Client: My target is a DUF3568 family protein from the Bacteroidota/Chlorobiota group, and the site is a mostly helical surface with adjoining loops.

Target: MKYLVRLSFAVLLFLPFINGCQPIVSENENNWITYEVRDGLDYNEAWRVVVDALLTRGYQFETLSKDDGYMKSEWLHETVESQGVEIRTRISVKFTYGRRTVRVKVDEDYLIGYKEPGVDIPRVADLKVELRDRLL

Starting nanobody: QVQLVESGGGLVRPGGSLRLSCAASGSTISSYSLGWYRQAPGKQRELVARITSSGRTFYADSVKGRFTISRDNAKNAVYLQMNSLKPEDTAVYYCNAVLIGDELENYWGQGTQVTVSS

How do they meet?

Consultant: All structures and binding changes here are computed predictions, not measurements. Numbering runs sequentially along each chain. In CDR3, Ile100 lies against target Arg48, Val51, Asp52 and Leu55, and Asp102 pairs with target Lys66. In CDR2, Arg50 and Phe58 rest on target Thr56, and Arg56 forms salt bridges with target Asp52 and Glu130.

Client: Is the I100F mutant affinity-enhancing, affinity-reducing or neutral?

Consultant: Strongly affinity-reducing, by prediction. Besides its packing, Ile100 makes a backbone hydrogen bond to target Arg48. Phenylalanine yields no reliable pose, perhaps because its ring is too bulky there.

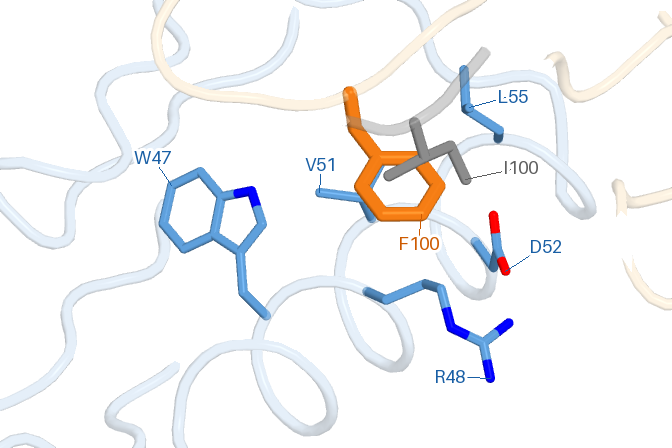
I100F beside target Trp47, Arg48, Val51, Asp52 and Leu55, with the old side chain gray, the new one orange and target residues blue. Dashes in these pictures mark polar contacts in a single prediction; the text counts only contacts that most of the models share.

Client: What would you expect from T52S, F58L and V98A together?

Consultant: Expect much weaker binding. Ser52 loses threonine's marginal contacts, Leu58 meets target Arg57 instead of Thr56, and Ala98 still touches target Leu55. The nanobody shifts, losing Ile100's backbone hydrogen bond. Three smaller side chains may loosen the fit, but none can be blamed alone.

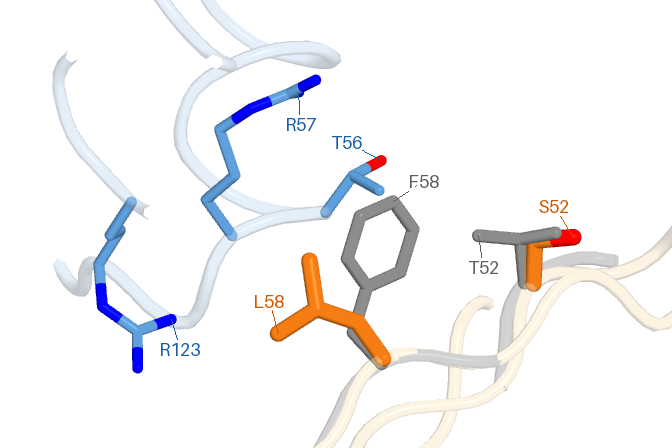
F58L and T52S near target Thr56, Arg57 and Arg123, with the old binder laid onto the new pose.

Client: Is combining T52W, F58Q and D102Q harmful or helpful?

Consultant: Very harmful, the predictions suggest, with no dependable pose. Possible causes include crowding where Thr52 only grazed the target, losing Phe58's ring, and removing the charge that paired with target Lys66.

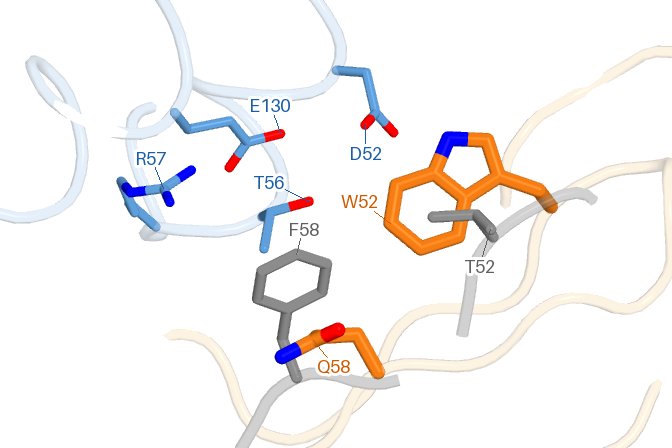
T52W and F58Q near target Asp52, Thr56, Arg57 and Glu130.

Client: With R56I, is binding increased, decreased or unchanged?

Consultant: Predicted binding is sharply decreased. Isoleucine cannot replace arginine's salt bridges to target Asp52 and Glu130, and no convincing complex emerges. Those pairings probably help anchor the starting design, which remains the incumbent, the best so far.

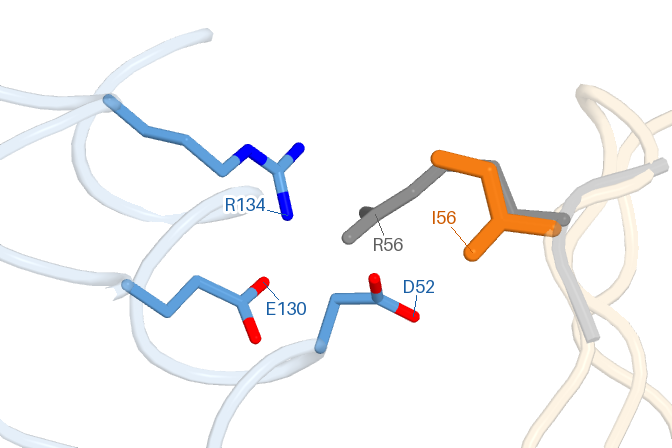
R56I near target Asp52, Glu130 and Arg134.

Client: Would R50S, V98I and G101T be a step backward?

Consultant: No, a predicted step forward, and the new incumbent. Arg50 lay against target Leu55 and Thr56; Ser50 hydrogen-bonds to that threonine's backbone. Ile98 keeps the contact with target Leu55, while position 101 grazes target Arg48 instead of Trp47. The pose shifts, giving binder Ser33 a hydrogen bond to target Asp52 and bringing Leu47 and Phe58 against target Arg57, while framework Tyr37 and Gln44 lose hydrogen bonds. Serine may let CDR2 settle closer, though the credit belongs to the set.

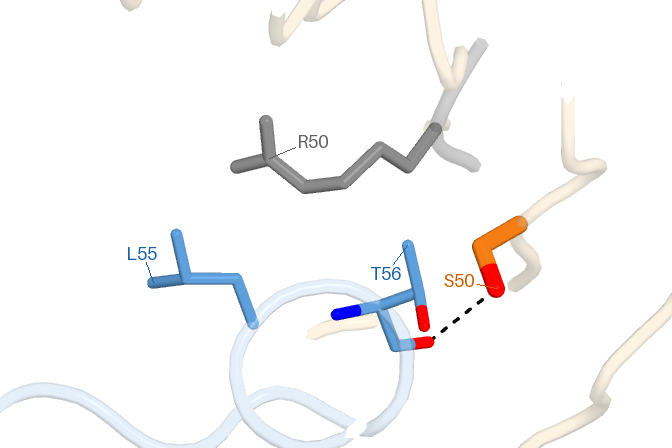
R50S near target Leu55 and Thr56.

Client: How would you classify the effect of S33M, S50L and R56K on affinity?

Consultant: Strongly affinity-reducing, as modelled. Met33 and Leu50 both touch target Thr56, but cannot supply the serines' hydrogen bonds. Lys56 keeps the charge yet loses arginine's salt bridge to target Glu130, and the pose moves. Nonpolar packing seems a poor substitute for these polar contacts.

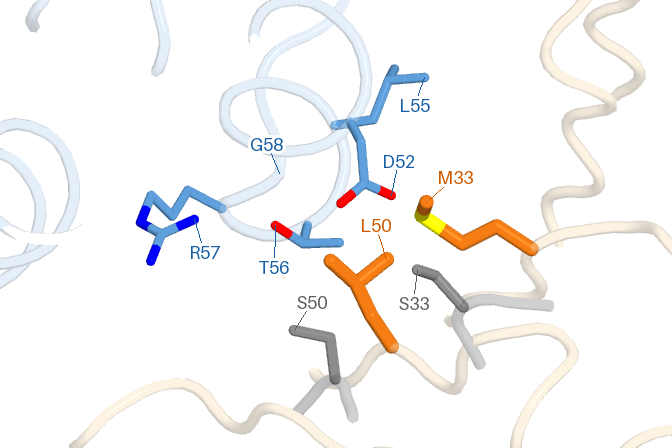
S50L and S33M near target Asp52, Leu55, Thr56, Arg57 and Gly58.

Client: What should I expect from S50R, T101L and E105R?

Consultant: Expect weaker binding, likely. Arg50 touches target Thr56 without serine's hydrogen bond, and neither Leu101 nor Arg105 makes a lasting contact. Binder Ser33 and Asp61 lose hydrogen bonds too, apparently outweighing gains such as Asp102's restored salt bridge to target Lys66.

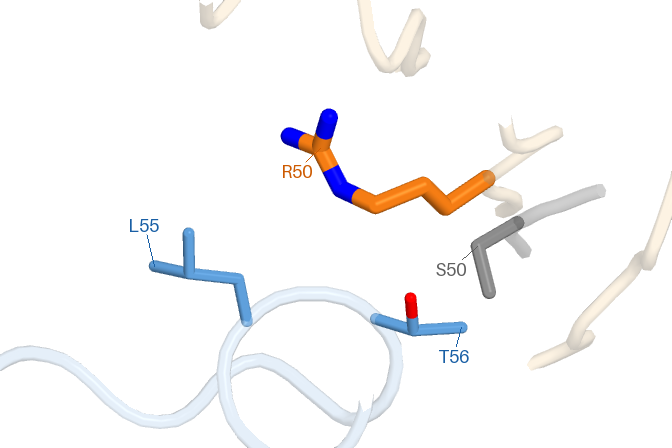
S50R near target Leu55 and Thr56.

Client: Are S50N, R56G and I100G together harmful or helpful?

Consultant: Very harmful, by prediction. In a shifted pose, Asn50 lacks the hydrogen bond to target Thr56, Gly56 loses the salt bridge to target Glu130, and Gly100 only skims the surface where isoleucine packed. Two glycines may also make the loops floppier.

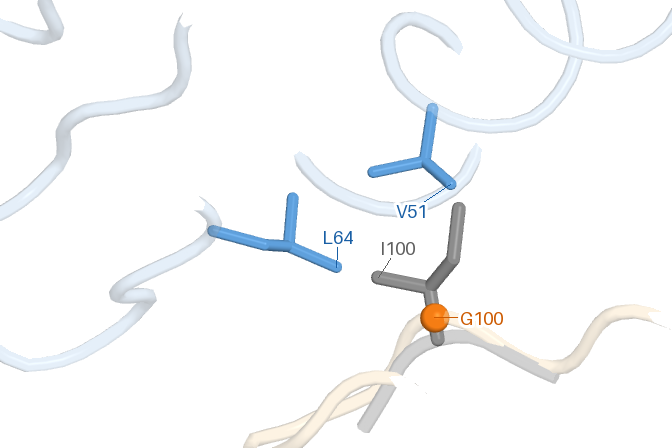
I100G near target Val51 and Leu64, with the old binder laid onto the new pose.

Client: Does T52D leave binding increased, decreased or unchanged?

Consultant: Increased, in the prediction, so this becomes the incumbent. Binder Thr52 hardly reached target Asp52 and Thr56; the new aspartate forms a salt bridge with target Arg134, which binder Arg56 now lies against too. That seems to outweigh the nearby negative charges of target Asp52 and Glu130, and the loss of binder Asp61's hydrogen bonds.

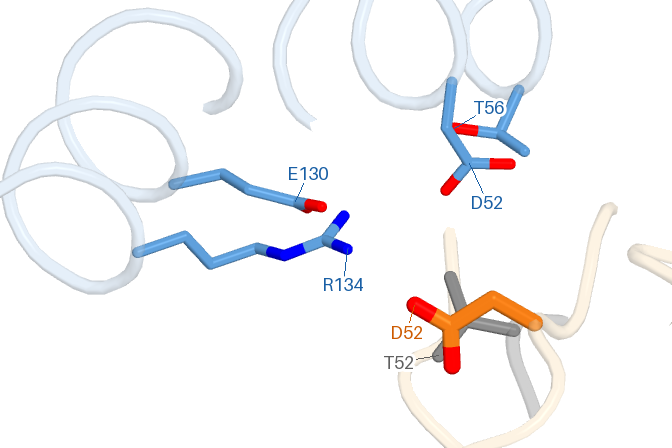
Binder T52D near target Asp52, Thr56, Glu130 and Arg134.

Client: Would F58N be a step backward?

Consultant: Yes, predicted binding worsens greatly. In the incumbent, Phe58 spans target Arg57, Arg123 and Asp126; asparagine reaches only Arg57. The binder repositions and Ser33's hydrogen bond disappears. A broad aromatic face probably suits those long arginine side chains better than a small amide.

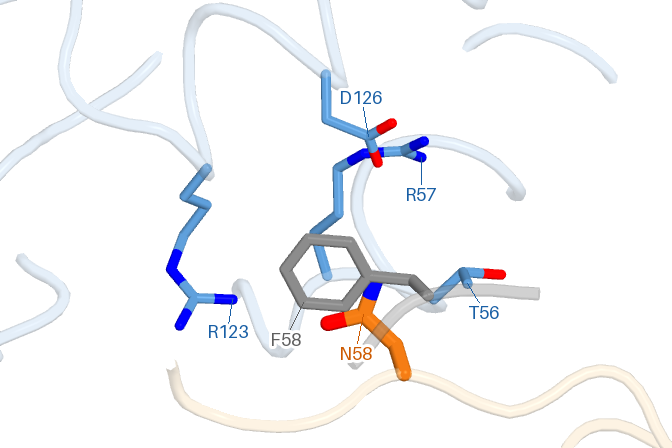
F58N near target Thr56, Arg57, Arg123 and Asp126.

Client: Is the S33D, S50R, R56F mutant affinity-enhancing, affinity-reducing or neutral?

Consultant: It is predicted to be strongly affinity-reducing. With no trustworthy pose, I can only infer why. Asp33 would put a negative charge where serine bonded to target Asp52, Arg50 removes the hydroxyl that bonded to target Thr56, and Phe56 puts a nonpolar ring in the charged patch around target Arg134.

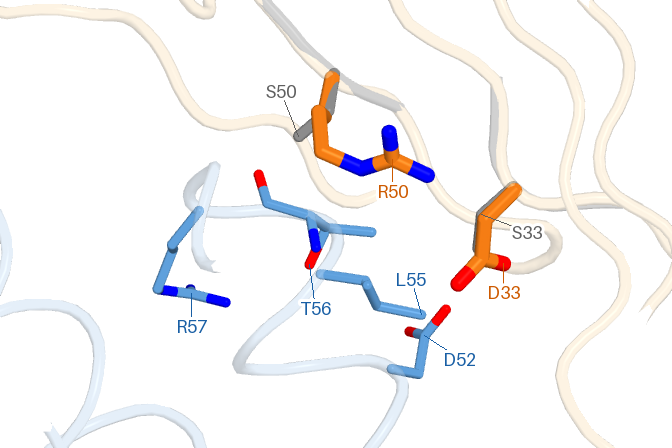
S50R and S33D near target Asp52, Leu55, Thr56 and Arg57, with the mutant laid onto the earlier design's pose.

Client: What would you expect with S50R, F58L and I100L?

Consultant: Expect far weaker binding. Arg50 hydrogen-bonds to the target backbone at Leu55 instead of Thr56, Leu58 loses target Arg123 and Asp126, and Leu100 keeps target Arg48 and Val51 but loses Asp52. The shifted pose gains framework contacts, which apparently do not compensate.

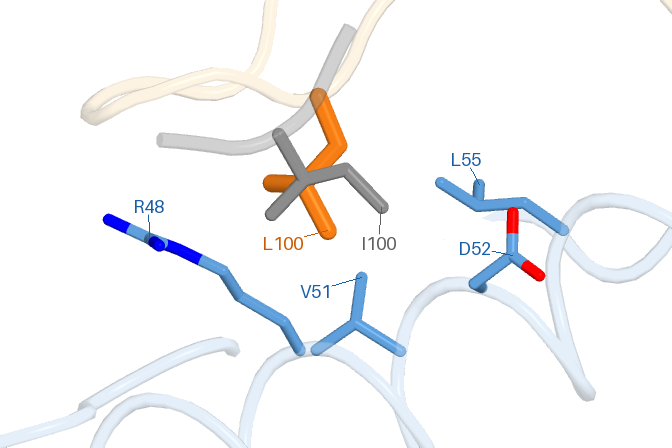
I100L near target Arg48, Val51, Asp52 and Leu55.

Client: Is combining S50E, T101N and L104P harmful or helpful?

Consultant: Very harmful, as computed, and no pose is credible. Ser50's bond to target Thr56 and Leu104's packing against target Leu55 are both at stake, whereas Thr101 made little contact. Proline could also distort CDR3.

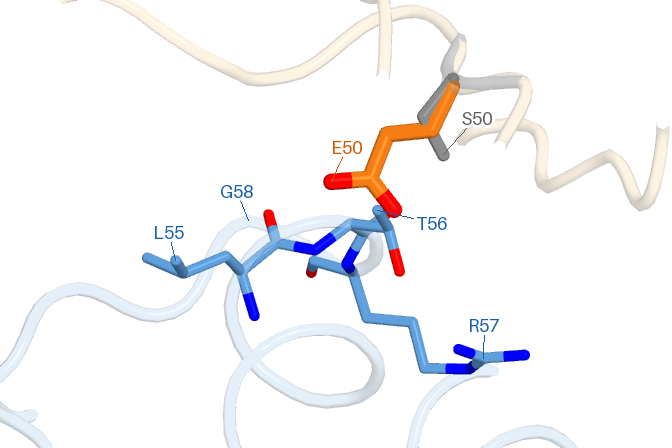
S50E near target Leu55, Thr56, Arg57 and Gly58, with the triple mutant laid onto the earlier design's pose.

Client: With S50E alone, is binding increased, decreased or unchanged?

Consultant: Greatly decreased in the prediction, again without a reliable pose. This mutation is therefore enough to explain the previous result, leaving its companions unjudged. Glutamate's length and charge probably fit badly where serine bonds to the backbone of target Thr56.

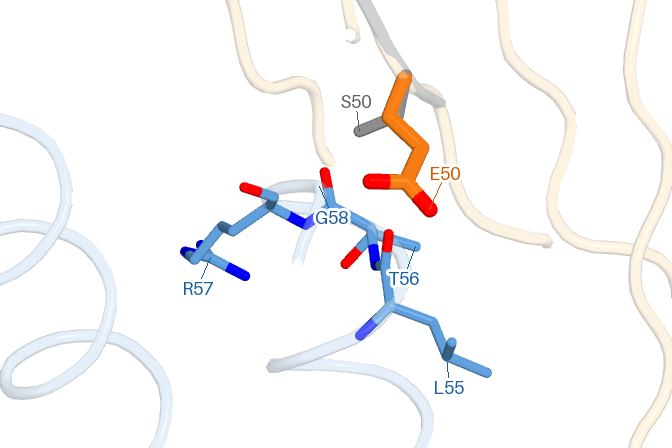
S50E near target Leu55, Thr56, Arg57 and Gly58, with the single mutant laid onto the earlier design's pose.

Client: Would S31T, I100V and L104V be a step backward?

Consultant: No, a predicted step forward, and all three are kept. Position 31 still makes no steady contact. Val100 retains target Arg48, Val51 and Asp52, and Val104 retains target Leu55. Framework Asp61 regains hydrogen bonds to target Glu81 and Ser82, which may help, but the mutated residues' own contacts do not explain the gain.

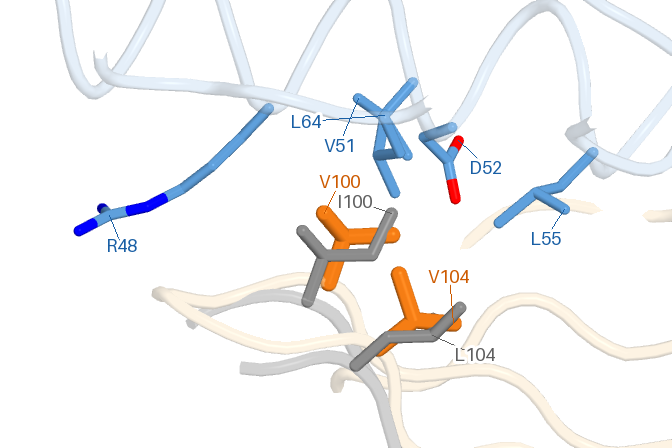
I100V and L104V near target Arg48, Val51, Asp52, Leu55 and Leu64.

Client: Which design is best overall?

Consultant: That last incumbent, carrying S31T, R50S, T52D, V98I, I100V, G101T and L104V. It is predicted to bind far better than the start, with a confidently modelled interface.

Final sequence: QVQLVESGGGLVRPGGSLRLSCAASGSTISTYSLGWYRQAPGKQRELVASIDSSGRTFYADSVKGRFTISRDNAKNAVYLQMNSLKPEDTAVYYCNAILVTDEVENYWGQGTQVTVSS

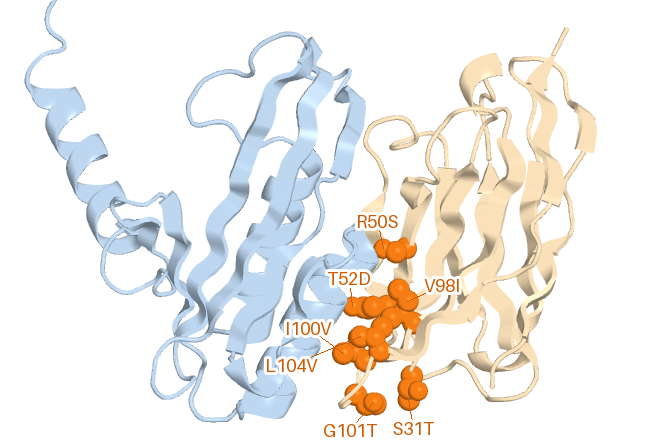
The whole final complex, with the target pale blue, the binder pale orange and side chains that differ from the start as orange spheres.

Client: So what does this target want from a binder?

Consultant: The predictions favor small hydrogen-bonding side chains at binder positions 33 and 50, facing target Asp52 and the Thr56 backbone, and an aromatic ring at 58 across target Arg57, Arg123 and Asp126. In CDR3, they favor branched aliphatic residues at 98 and 104 on target Leu55, and at 100 beside target Val51. Binder Asp102 pairs with target Arg48 and Lys66, while Asp61 bonds to the target's Glu81 and Ser82 loop.

They also favor aspartate at binder 52 and arginine at 56, near target Glu130 and Arg134, although neither keeps a salt bridge in the final complex, so charge pairing is at most part of the reason. They argue against glutamate at 50, isoleucine at 56, asparagine at 58 and phenylalanine at 100, each of which alone sharply weakens predicted binding.